Biochemist: The target is an HTH marR-type domain-containing protein, with this sequence: MNDIDAPLPPDVLARRLTEVYDLVGPLYRRAQRGVEQGLAADGLSVGVRAVLTMLRRGGPMTVPQMGRAQAISRQFVQRMVNEAAALDLVESIPNPAHRRSSLIRLTDRGRAAIDGVLDREHRLLREVGSDLTDADVTTCLRVLGAMLTALDHVADA

The starting minibinder is: SEEEEKEEKLAKILEYIKLFQKDVIEEAKEMVEEGVSKKEKRRFYDNAWFFSQLMVLQYMAVADPDDKEAIEEVKKMRKSFLKELKKILS

Every structure and outcome here is computed rather than measured, so any statement about binding is a prediction from a modelled interface.

What happens with binder Arg43 to Tyr?

Structural biologist: The mutant ranks worse. Arg43, in the binder's second helix, only grazes the target's Arg68, Ala69 and Ala71. With tyrosine, the complex cannot be placed reliably, which those faint contacts don't explain. We keep the starting design.

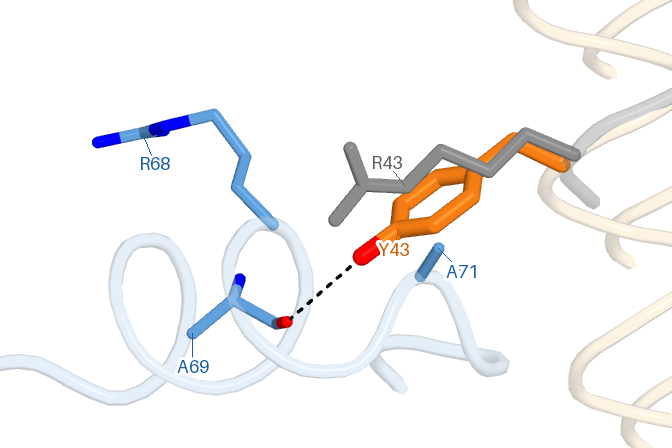
Binder Arg43 to Tyr near target Arg68, Ala69 and Ala71, with the old side chain gray, the new one orange and target residues blue. Only one of the repeated predictions is pictured each time, with dashes for its possible hydrogen bonds; the description keeps to bonds found in a majority of the models.

Biochemist: And Leu57 to Arg, further along that helix?

Structural biologist: It ranks about the same. Leucine rests against the target's Val35 and Glu36, whereas arginine forms a salt bridge with Glu36. Binder Gln53 gains a hydrogen bond to target Tyr28, but binder Ala61 leaves target Ala40. The gains and losses seem to cancel, and Leu57 stays.

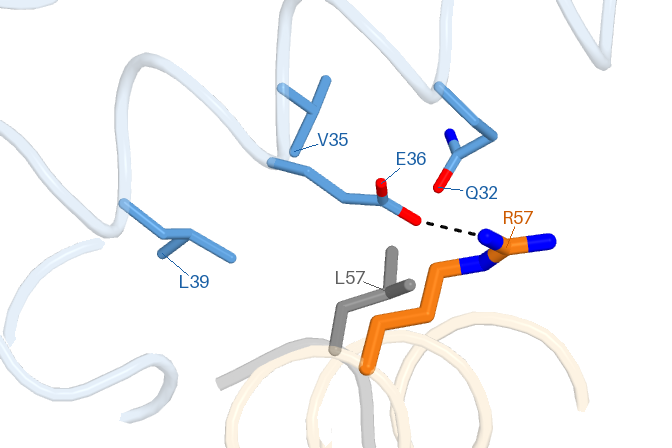
Binder Leu57 to Arg, with target Gln32, Val35, Glu36 and Leu39.

Biochemist: How does Asn47 to Ser fare?

Structural biologist: This one ranks better and becomes the running best. Asn47, also in the second helix, lies against target Gln70 and Ala71 and hydrogen bonds to the Gln70 backbone. Serine bonds to the backbone of both, so a shorter polar side chain probably fits this spot more closely. Elsewhere, binder Glu27 gains a hydrogen bond to target Ser73, binder Leu57 meets target Gln32, and binder Lys86 pairs with target Asp156.

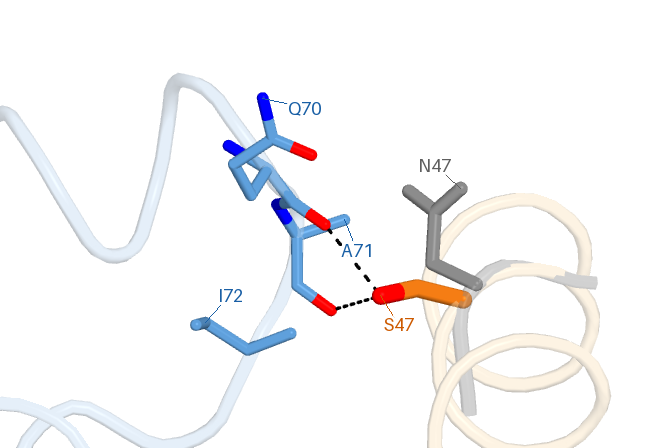
Binder Asn47 to Ser, with target Gln70, Ala71 and Ile72.

Biochemist: What about Glu27 to Asn together with Leu54 to Met?

Structural biologist: The pair ranks far lower than the running best. Glu27, in the first helix, hydrogen bonds to target Ser73 and the Arg74 backbone, and forms a salt bridge with Arg74. Leu54, in the second, sits against target Val46. The mutant has no dependable binding arrangement. Asparagine lacks glutamate's charge and reach, a plausible cause, but methionine could contribute too.

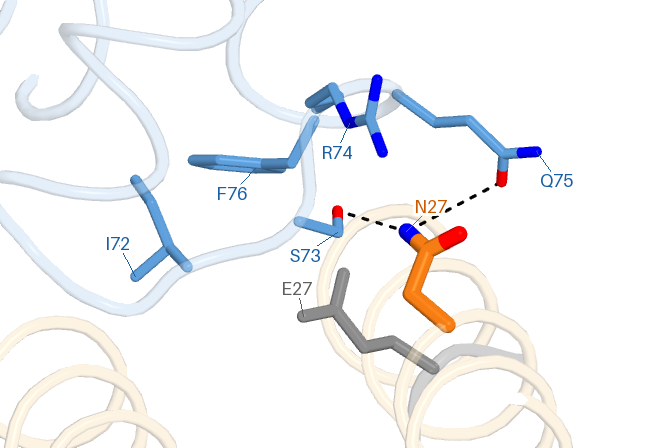
Binder Glu27 to Asn, with target Ile72, Ser73, Arg74, Gln75 and Phe76.

Biochemist: Suppose we combine Glu26 to Asp with Arg42 to Lys?

Structural biologist: That ranks far worse, although both charges are preserved. Glu26, in the first helix, just brushes target Gln75. Arg42, in the second, lies against target Asp152 and Ala155, forming a salt bridge with Asp152 and a hydrogen bond to its backbone. The mutant's placement is too uncertain to read contacts from. Lysine may not reproduce the bonding of arginine's broad guanidinium group, though the two substitutions can't be separated.

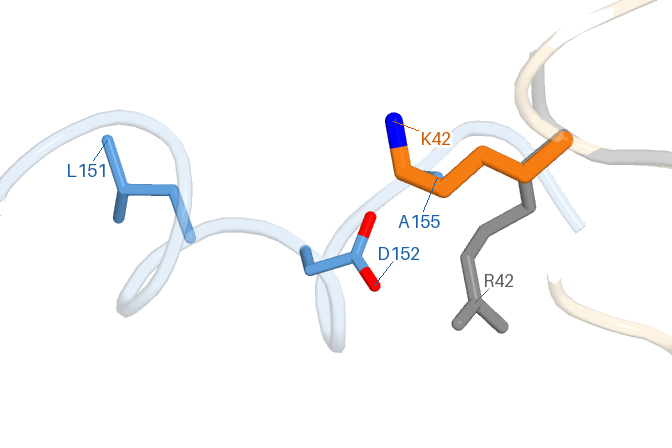
Binder Arg42 to Lys, overlaid on the earlier design's pose, with target Leu151, Asp152 and Ala155.

Biochemist: And Arg42 to Glu with Phe44 to Leu?

Structural biologist: Together they are predicted to be harmful. Glu42 puts a negative charge beside target Asp152, replacing a salt bridge with likely repulsion. Phe44 covers target Ala71 and Ile72, while leucine reaches only Ile72. Binder Phe51 picks up target Gln70, but binder Glu27 and Ser47 lose hydrogen bonds to the target loop spanning Ala71 to Ser73 and to neighbouring Arg74. Either substitution could be responsible, and neither is kept.

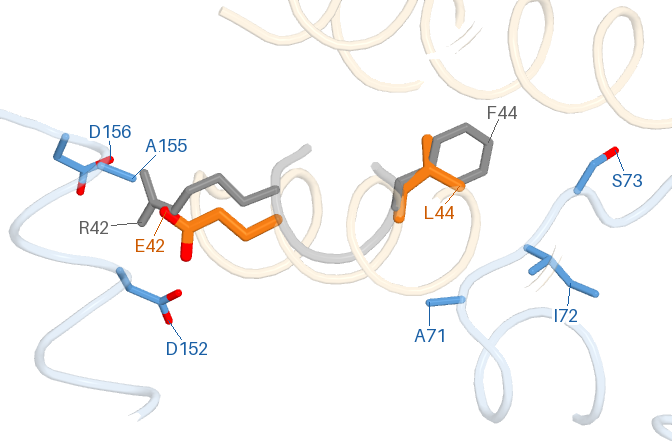
Binder Arg42 to Glu and Phe44 to Leu, with target Ala71, Ile72, Ser73, Asp152, Ala155 and Asp156.

Biochemist: What does Tyr16 to Ser do in the first helix?

Structural biologist: The ranking hardly moves, so tyrosine stays. It touches target Ser45 and Glu83 and hydrogen bonds to Glu83, while serine only skims target Phe76 and Met80. Binder Asp23 also loses close contact with target Arg79, and binder Glu27 its bond to target Ser73. Apparently the ring contributes less than its contacts suggest.

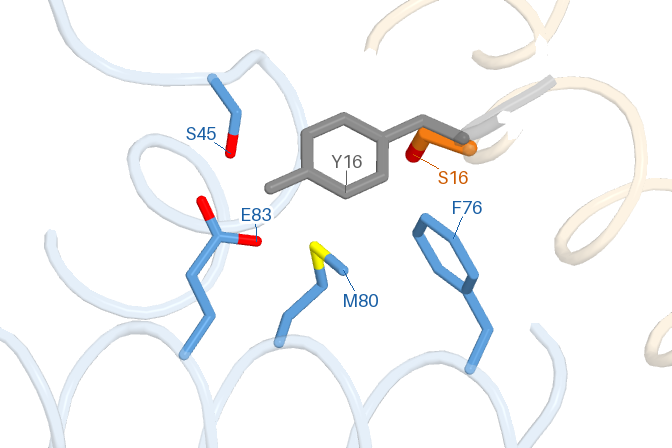
Binder Tyr16 to Ser, with target Ser45, Phe76, Met80 and Glu83.

Biochemist: How about Phe51 to Leu plus Met60 to Lys, both in the second helix?

Structural biologist: This mutant ranks higher, and both substitutions join the running best. Phe51 contacts target Val46, Ala50 and Ile72; leucine retains only Ile72, which binder Phe44 now leaves. Met60 scarcely reaches target Glu36, whereas lysine settles against it. A positive charge may suit that acidic neighbour, though no salt bridge appears, or leucine may fit more easily. Neither can take the credit alone.

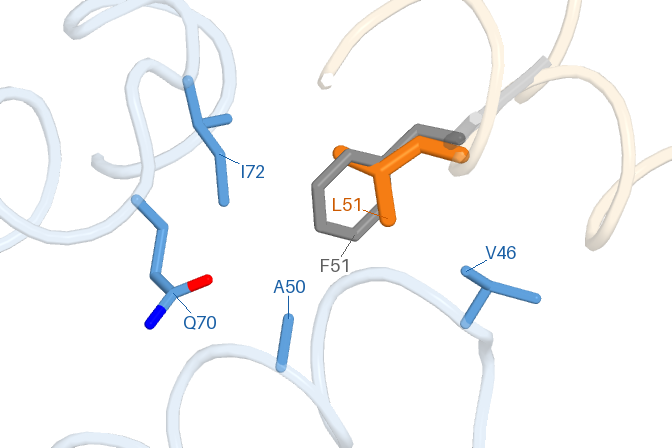
Binder Phe51 to Leu, with target Val46, Ala50, Gln70 and Ile72.

Biochemist: What comes of Glu27 to Asp with Gln53 to Lys?

Structural biologist: It ranks far lower. Aspartate keeps the hydrogen bonds to target Ser73 and the Arg74 backbone, and adds bonds to target Gln75. However, the salt bridges from binder positions 27 and 30 to target Arg74 both vanish. Position 53 only grazes target Tyr28 and Gln32 with either residue. I suspect aspartate is too short to hold Arg74, but the lysine can't be excluded.

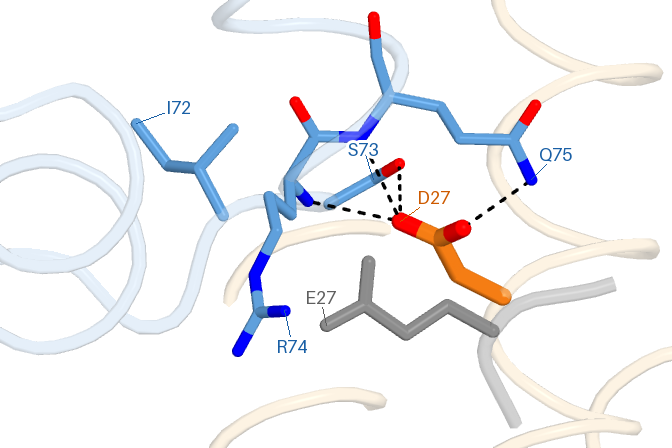
Binder Glu27 to Asp, with target Ile72, Ser73, Arg74 and Gln75.

Biochemist: And Phe20 to Asp?

Structural biologist: The prediction is that it's very harmful. Phe20, in the first helix, rests on target Phe76, and with aspartate no credible arrangement emerges. Replacing an aromatic partner with a charge that prefers water probably disrupts this hydrophobic patch.

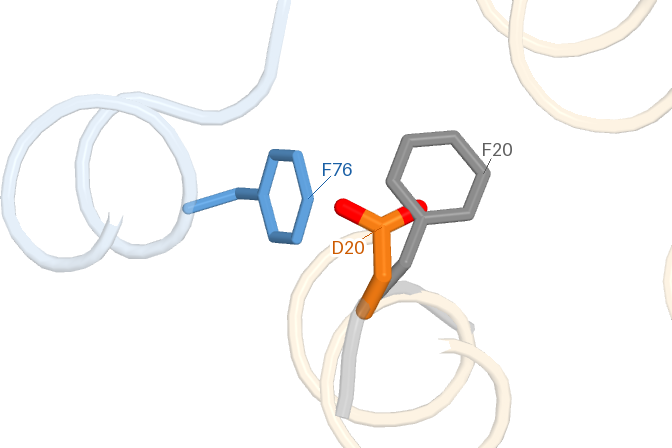
Binder Phe20 to Asp, overlaid on the earlier design's pose, with target Phe76.

Biochemist: How does Arg43 to Tyr do on the present running best?

Structural biologist: Here it ranks far worse. Arg43 now hydrogen bonds to the backbone of target Arg68 and Ala69 and touches Ala71. Tyrosine keeps the latter contacts but loses Arg68. Binder Gln58 gains a bond to the target Val46 backbone, yet binder Glu27 loses its hydrogen bonds to target Ser73 and Arg74, and binder Ser47 its bond to target Ala71. A stiff ring may sit poorly here and unsettle the neighbouring contacts.

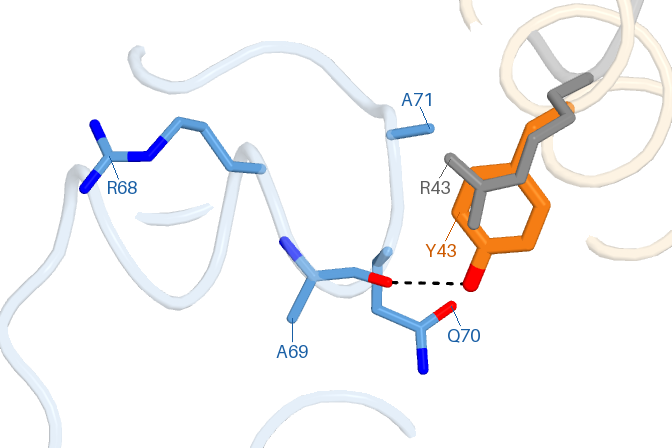
Binder Arg43 to Tyr, with target Arg68, Ala69, Gln70 and Ala71.

Biochemist: What about Ser47 to Lys?

Structural biologist: Lysine ranks far lower. Serine bonds to the backbone of target Gln70 and Ala71, and the mutant can't be positioned with any certainty. Since serine also outranks asparagine, space here is probably too tight for a long side chain.

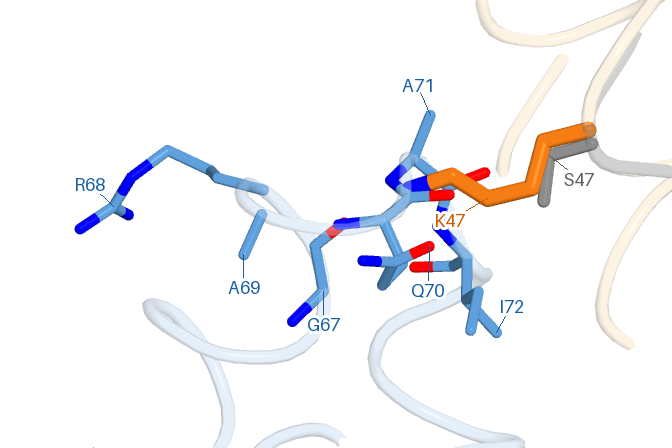
Binder Ser47 to Lys, overlaid on the earlier design's pose, with target Gly67 through Ile72.

Biochemist: And Tyr16 to Asp alongside Leu19 to Asp?

Structural biologist: The ranking is essentially unchanged, so the pair isn't adopted. Asp16 gives up tyrosine's contacts with target Ser45, Met80 and Glu83, and brings a like charge near Glu83. Position 19, a helical turn away, touches target Arg79 with either residue. Binder Lys12 gains a salt bridge to target Glu83, and binder Phe44 regains target Ile72, perhaps offsetting the losses.

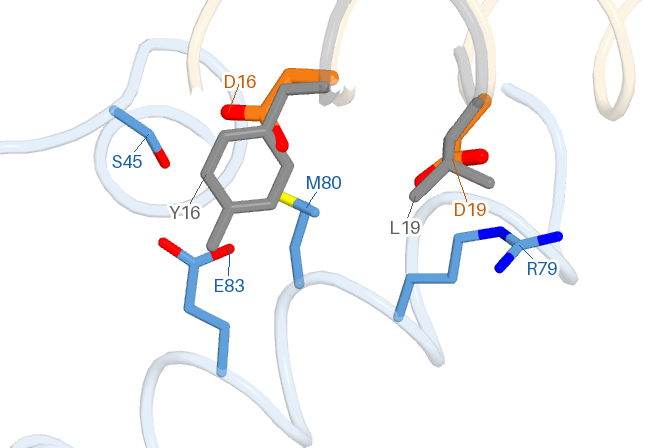
Binder Tyr16 to Asp and Leu19 to Asp, with target Ser45, Arg79, Met80 and Glu83.

Biochemist: What does Tyr16 to Asp do alone?

Structural biologist: It is predicted to be helpful and enters the running best. Again tyrosine's contacts disappear, Asp16 sits near the like-charged target Glu83, and binder Lys12 bridges to Glu83. That bridge, not seen with Ser16, may outweigh the repulsion. The comparison also suggests that Asp19 cancels the benefit, perhaps because leucine lies better along the hydrocarbon part of target Arg79.

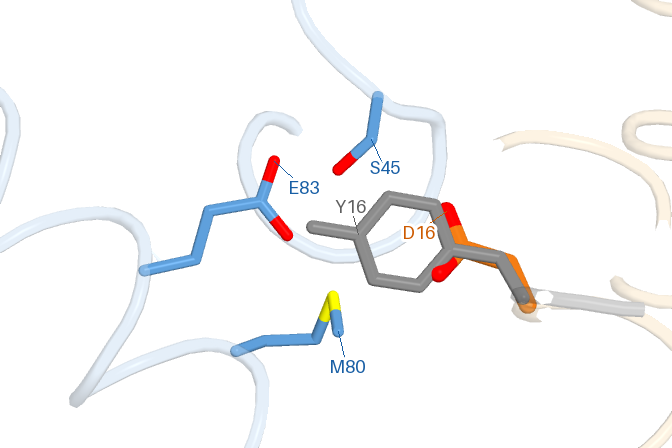
Binder Tyr16 to Asp, with target Ser45, Met80 and Glu83.

Biochemist: And Lys12 to Arg, in the same helix?

Structural biologist: It ranks worse. Lysine's salt bridge to target Glu83 goes, and arginine finds no lasting partner on the target. Binder Leu57 gains contact with target Glu36, but binder Arg43 loses its bond to the target Arg68 backbone. Geometry seems to matter as well as charge, and Lys12 stays.

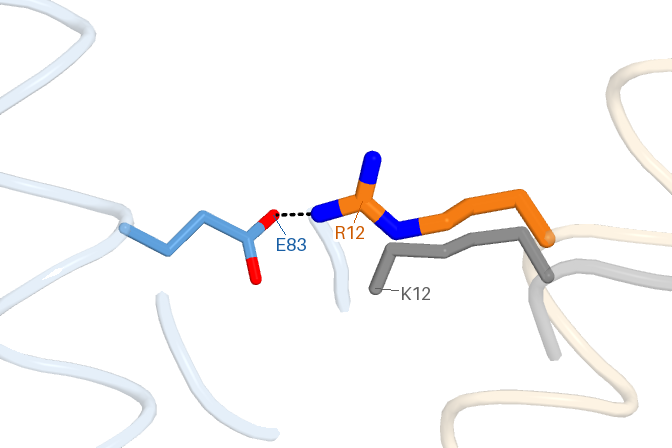
Binder Lys12 to Arg, with target Glu83.

Biochemist: Which design is best overall?

Structural biologist: The one carrying Tyr16 to Asp, Asn47 to Ser, Phe51 to Leu and Met60 to Lys. It ranks far better than the start, with a confidently predicted interface.

Its sequence is: SEEEEKEEKLAKILEDIKLFQKDVIEEAKEMVEEGVSKKEKRRFYDSAWFLSQLMVLQYKAVADPDDKEAIEEVKKMRKSFLKELKKILS

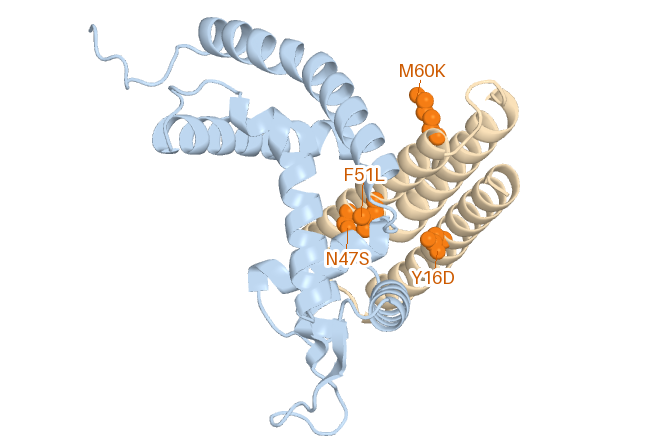
The whole final complex, with the target pale blue, the binder pale orange and side chains that differ from the start as orange spheres.

Biochemist: So what does this target want from a binder?

Structural biologist: The predictions favor a hydrophobic centre with precisely placed polar groups around it. Binder Phe20 and Met55 cover target Phe76, Leu51 meets target Ile72, and Leu54 meets target Val46. Along target Arg68 to Ala71, they favor backbone hydrogen bonds from a flexible Arg43 and a small Ser47.

Complementary charges complete the modelled interface: binder Glu27 and Glu30 with target Arg74, Asp23 with target Arg79, Arg42 with target Asp152 and Asp156, and Lys12, accompanied by Asp16, with target Glu83. Of these, positions 23 and 30 are never varied, and 27 and 42 change only in paired substitutions.

The predictions argue against aspartate at binder position 20, tyrosine at 43, lysine at 47 and arginine at 12, and more tentatively against aspartate at 19, shortening Glu27 or replacing Arg42. Even a substitution that preserves charge can cost a predicted salt bridge.